User: How does this 67-residue minibinder sit on its target, a peptidyl-prolyl cis-trans isomerase?

Starting design: MKTLFKDKDGNVPIEMTLEEVKKLNLKADAIGYFIFNLDGKRYKALHDFEFDEDGEIYPTFEFEEIK

Target: MSRLLIICCLSLFALSACKKANGDIAQIKEQAAKDDQLLRDYIAQNGLTGQAKQVKPLGSNVDTIGVWYIVSDPGTGSNVIANSSLITVGYTGKILTTGKVFASTDTFHPAYTLGNLIKGWQLGLTYSGVKKGGKVRLLMASRYGYGPYDQPNLNLPANSVLDFDIDIFDITN

Advisor: Binder I31 nestles among target Y91, Y112, L117, W121 and F164. Binder L18, V21, L26 and F61 gather around target Y149, while binder D48 and E56 form salt bridges with target K119 and K29, respectively. All structures and outcomes here are computed predictions, untested by experiment.

User: Is K27S with E56A predicted to improve on the start?

Advisor: No, a step backward. Binder position 27 grazes target Q151 either way, while A56 touches target K29 but cannot form the salt bridge. New contacts elsewhere apparently fail to compensate.

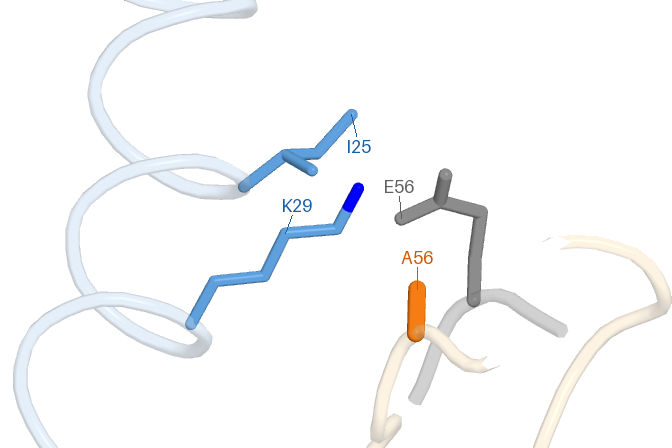
E56A beside target I25 and K29, with the old side chain gray, the new orange and target residues blue. Each close-up shows one of several predicted models, with close polar atoms joined by dashes; only those that persist from model to model count as bonds in the text.

User: Is K22F with L26V a gain or a loss for binding?

Advisor: A predicted loss, with no reliable pose. Binder K22 has no steady contact to lose, but loop residue L26 rests on target Y149, which shorter valine may struggle to reach.

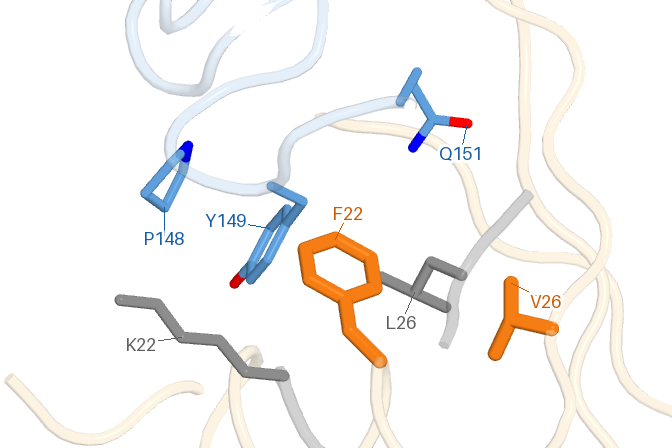
K22F and L26V overlaid on the earlier pose, near target P148, Y149 and Q151.

User: What is the net effect of A28H with H47S?

Advisor: A net loss in modelled binding. Binder H28 stays against target Y146 but loses the backbone hydrogen bond to Q151. Small S47 gives up histidine's packing on target R143.

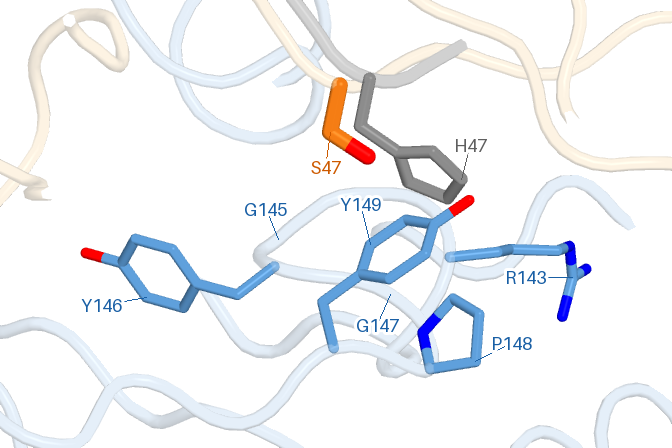
H47S near target R143, Y146 and Y149.

User: Which way, if any, would I31K with L46D move binding?

Advisor: Sharply downward in the prediction, leaving the pose uncertain. Binder L46 normally leans on target N116, and I31 fills the aromatic pocket. Burying a charged lysine there is probably costly, though neither swap is isolated.

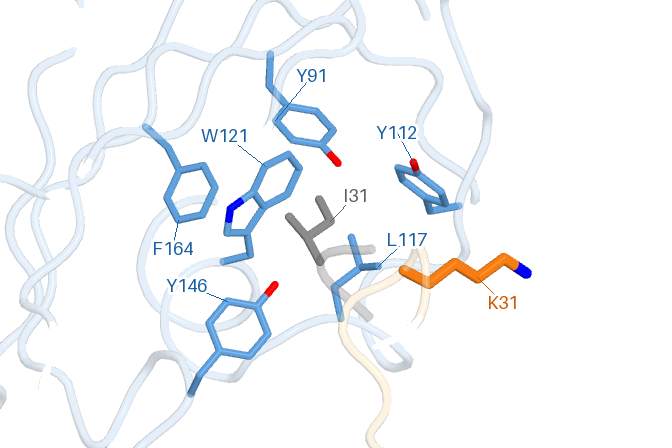
I31K among target Y91, Y112, W121 and F164.

User: Is L26H with A28S expected to beat the running best?

Advisor: No, roughly equal. Binder H26 loses leucine's hold on target Y149 and Q151, while S28 hydrogen-bonds to target Q151 and, through its backbone, N153. These changes may offset each other.

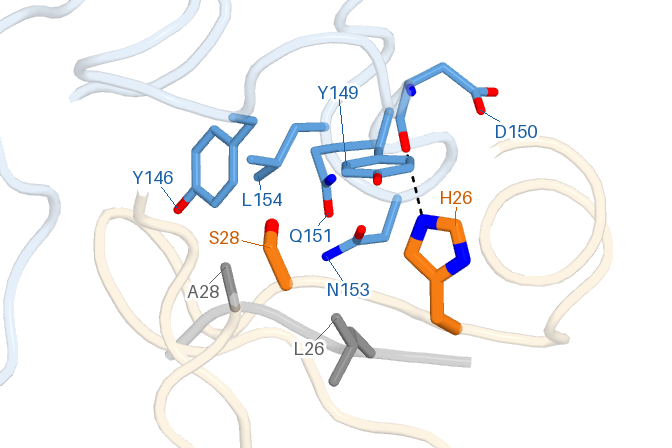
A28S and L26H near target Y149, Q151 and N153.

User: Is the T3W, A28H mutant a gain or a loss?

Advisor: A predicted loss, without a dependable pose. Binder T3 only skims target Y149, whereas A28 sits against target Y146 and Q151. A second setback involving H28 suggests its ring fits poorly.

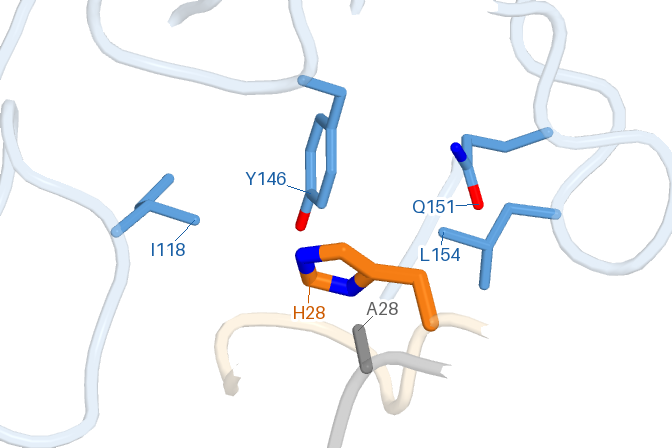
A28H beside target Y146, Q151 and L154.

User: What is the net effect of V21W with F34D?

Advisor: A large loss in predicted binding, and no trustworthy pose. Tryptophan may crowd target Y149 where binder V21 fits, while aspartate removes the ring that binder F34 lays against target Y146 and Q151.

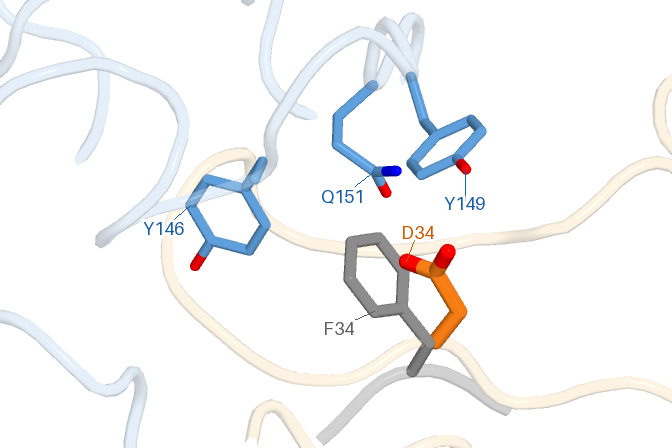
F34D overlaid on the earlier pose, near target Y146, Y149 and Q151.

User: In what direction would K22R with A28M move binding?

Advisor: Downward, as modelled. Binder position 22 still lacks a steady partner. M28 reaches further, to target F102 and L154, but binder Y33 loses its backbone bond to target N116, and H47 its packing on target R143. The extra bulk may shift the binder.

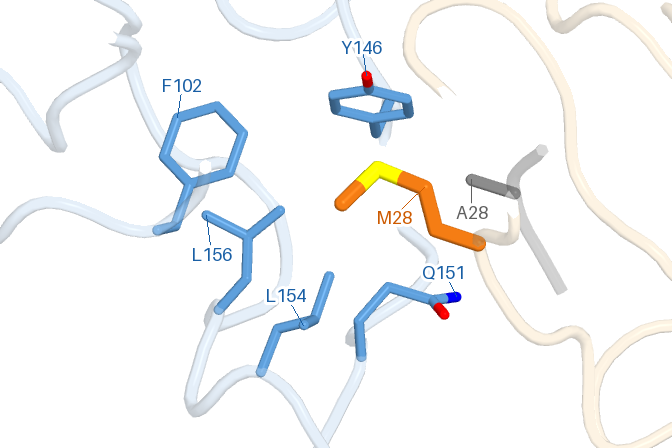
A28M among target F102, Y146, Q151 and L154.

User: Is V21G with E56N a predicted improvement?

Advisor: No, about level. Both positions now merely brush their target partners, Y149 and K29, while binder K22 and F34 pick up contact with Y149. The salt bridge therefore looks dispensable in this setting.

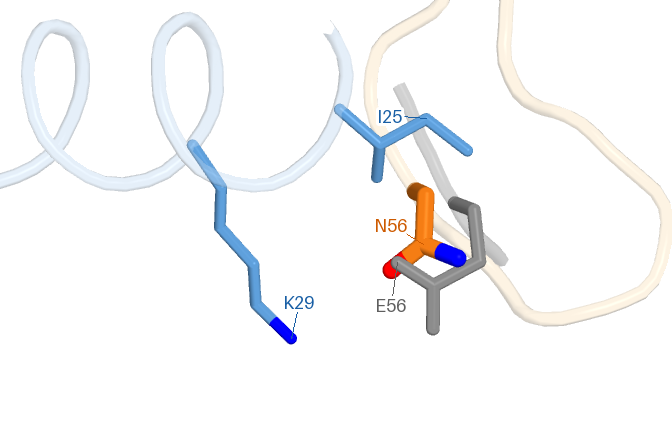
E56N beside target I25 and K29.

User: Does D48L with F49N come out as a gain or a loss?

Advisor: A computed loss. Binder L48 forfeits the salt bridge to target K119. Its strand neighbor N49 hydrogen-bonds to the backbone of target R143 but loses phenylalanine's contact with Y144. Either could explain it.

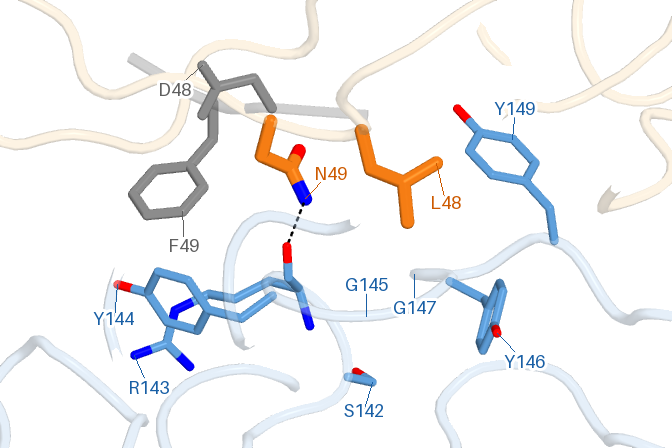
D48L and F49N near target R143 and Y144.

User: What is the net effect of L18I with H47M?

Advisor: A large gain in predicted binding, and both swaps enter the running best. In the binder's helix, I18 adds target D24, I28 and P148 to its Y149 contact, as binder M1 leaves D24 and I28. Strand residue M47 keeps target R143 and adds Y146, G147 and Y149. Flexible, nonpolar methionine plausibly suits that aromatic surface, but the credit cannot be divided.

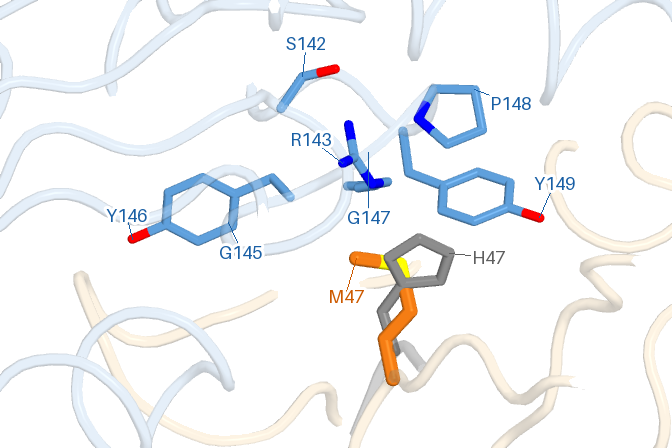
H47M beside target R143, Y146, G147 and Y149.

User: Which way would Y33Q with F49R move binding?

Advisor: It is predicted to stay put. Binder Q33 loses the backbone bond to target N116, and R49 packs against target R143 despite their like charges. The contacts don't explain this tolerance.

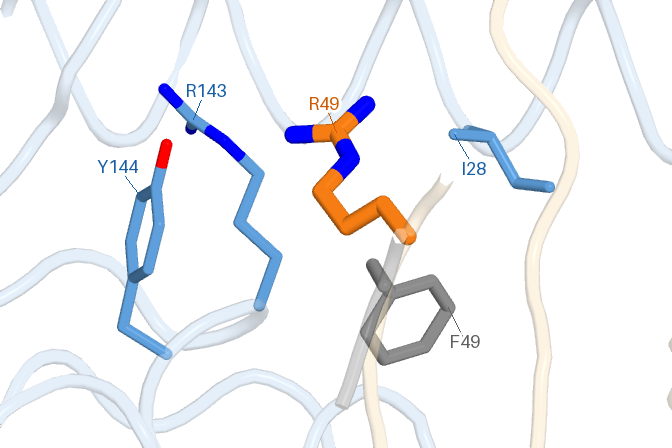
F49R near target I28, R143 and Y144.

User: Is V21M with I31V expected to improve on the running best?

Advisor: No, a big step backward. Binder M21 still meets target Y149, while V31 stays in the pocket but loses target Y112. Being one carbon smaller, valine may underfill it.

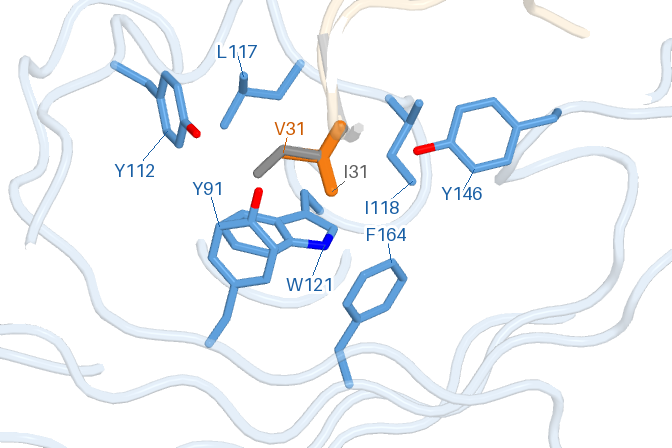
I31V among target Y91, Y112, L117 and W121.

User: Is V21A with K27Q a gain or a loss?

Advisor: Seemingly neither; the prediction is a wash. Binder A21 still reaches target Y149, and Q27, like lysine, only grazes the target around Q151 and N153.

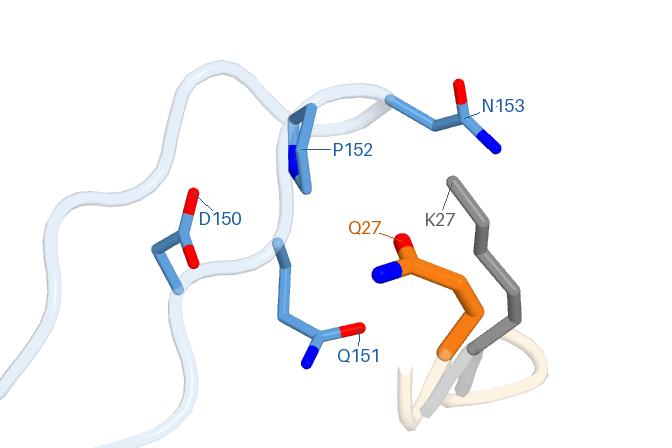
K27Q beside target D150, Q151, P152 and N153.

User: What does A28F with A30Q do overall?

Advisor: It brings a large loss in modelled binding. Both positions keep their backbone bonds, to target Q151 and Y146 respectively, but binder L26 loses its own to Q151. Larger side chains may crowd this stretch.

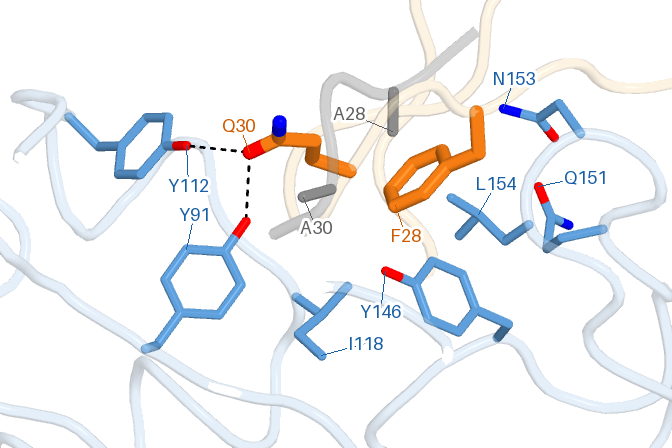
A28F and A30Q near target Y112, Y146 and Q151.

User: Where would K22M with I31V take binding?

Advisor: Steeply downward, by prediction. Both positions keep their target partners, though binder I18 loses its backbone bond to target D24 and its packing on I28 and P148. Valine at 31 is common to two large setbacks, which casts suspicion on it, although its own contacts here don't show why.

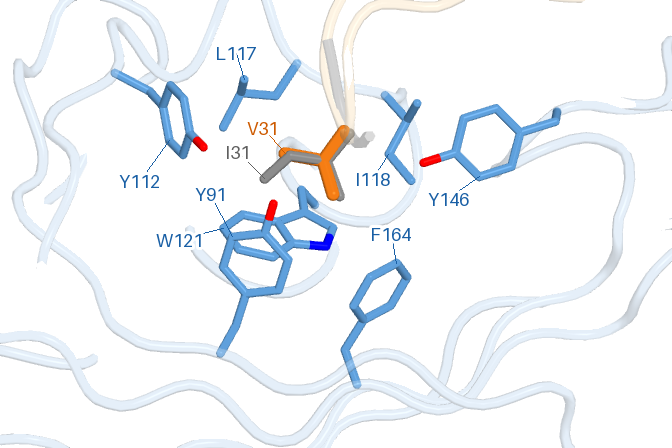
I31V amid target Y91, Y112, I118 and F164.

User: Is A30G with I57M predicted to be an improvement?

Advisor: Yes, and both swaps join the running best. Binder G30 keeps the backbone bond to target Y146, M57 trades target I28 and K29 for R143, and binder A28 regains packing on target Q151. Glycine may let the loop settle, or methionine may suit arginine's hydrocarbon stem.

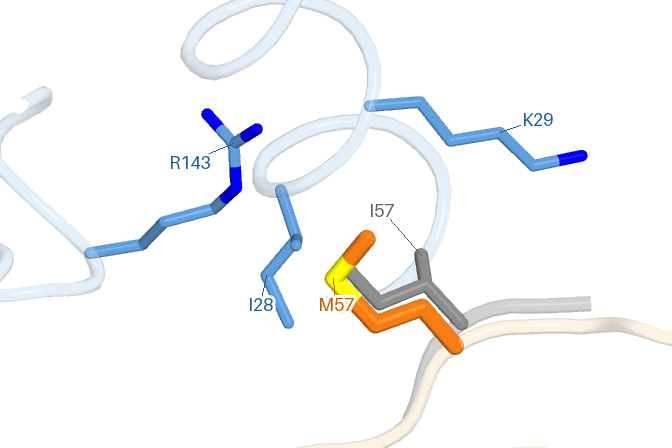
I57M near target I28, K29 and R143.

User: Is the L26R, F34D mutant a gain or a loss?

Advisor: A heavy predicted loss. Binder R26 gains a salt bridge to target D150, and D34 a hydrogen bond to target Q151, but their predecessors' packing around target Y146 and Y149 disappears. Polar links seem a poor substitute for that nonpolar cover.

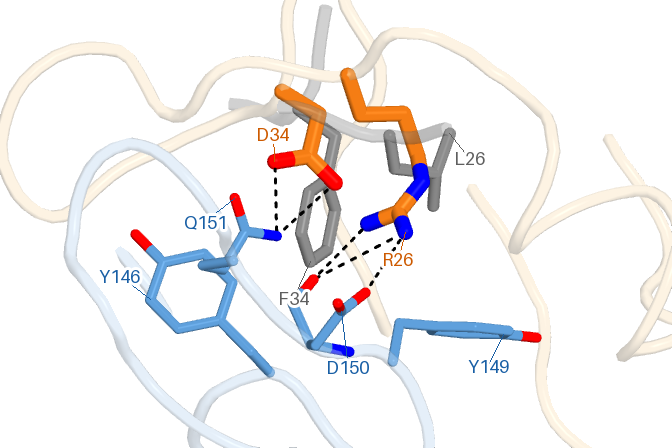
L26R and F34D near target Y146, Y149, D150 and Q151.

User: Which design is best overall?

Advisor: The mutant carrying L18I, A30G, H47M and I57M, predicted to bind far better than the start, with a confidently modelled interface.

Its sequence: MKTLFKDKDGNVPIEMTIEEVKKLNLKADGIGYFIFNLDGKRYKALMDFEFDEDGEMYPTFEFEEIK

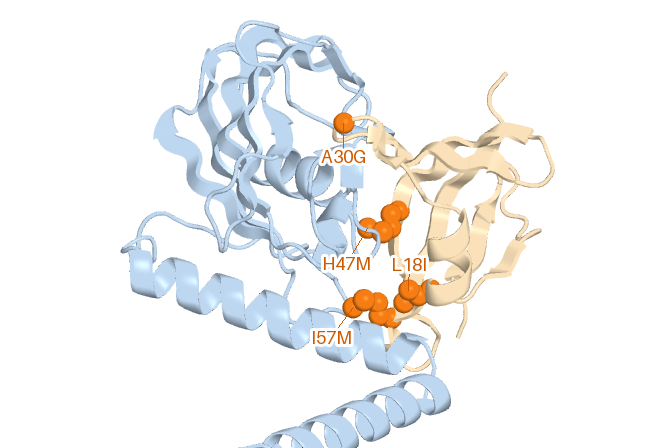
The final complex, target pale blue and binder pale orange, with side chains changed from the start as orange spheres.

User: What does this target want from a binder?

Advisor: The predictions favor isoleucine at binder position 31 for the aromatic pocket, and nonpolar F34 and M47 against target Y146 and Y149. They also favor binder I18 against target I28 and P148, M57 against target R143, small residues at 28 and 30, and probably D48 opposite target K119. Binder positions 27, 33, 49 and 56 tolerate some polar replacements, and 21 can shrink.

Because the swaps come in pairs, these preferences are inferences. The predictions argue against bulk at binder positions 21, 28 and 30, aspartate at 34, and shortening or charging the side chain at 31.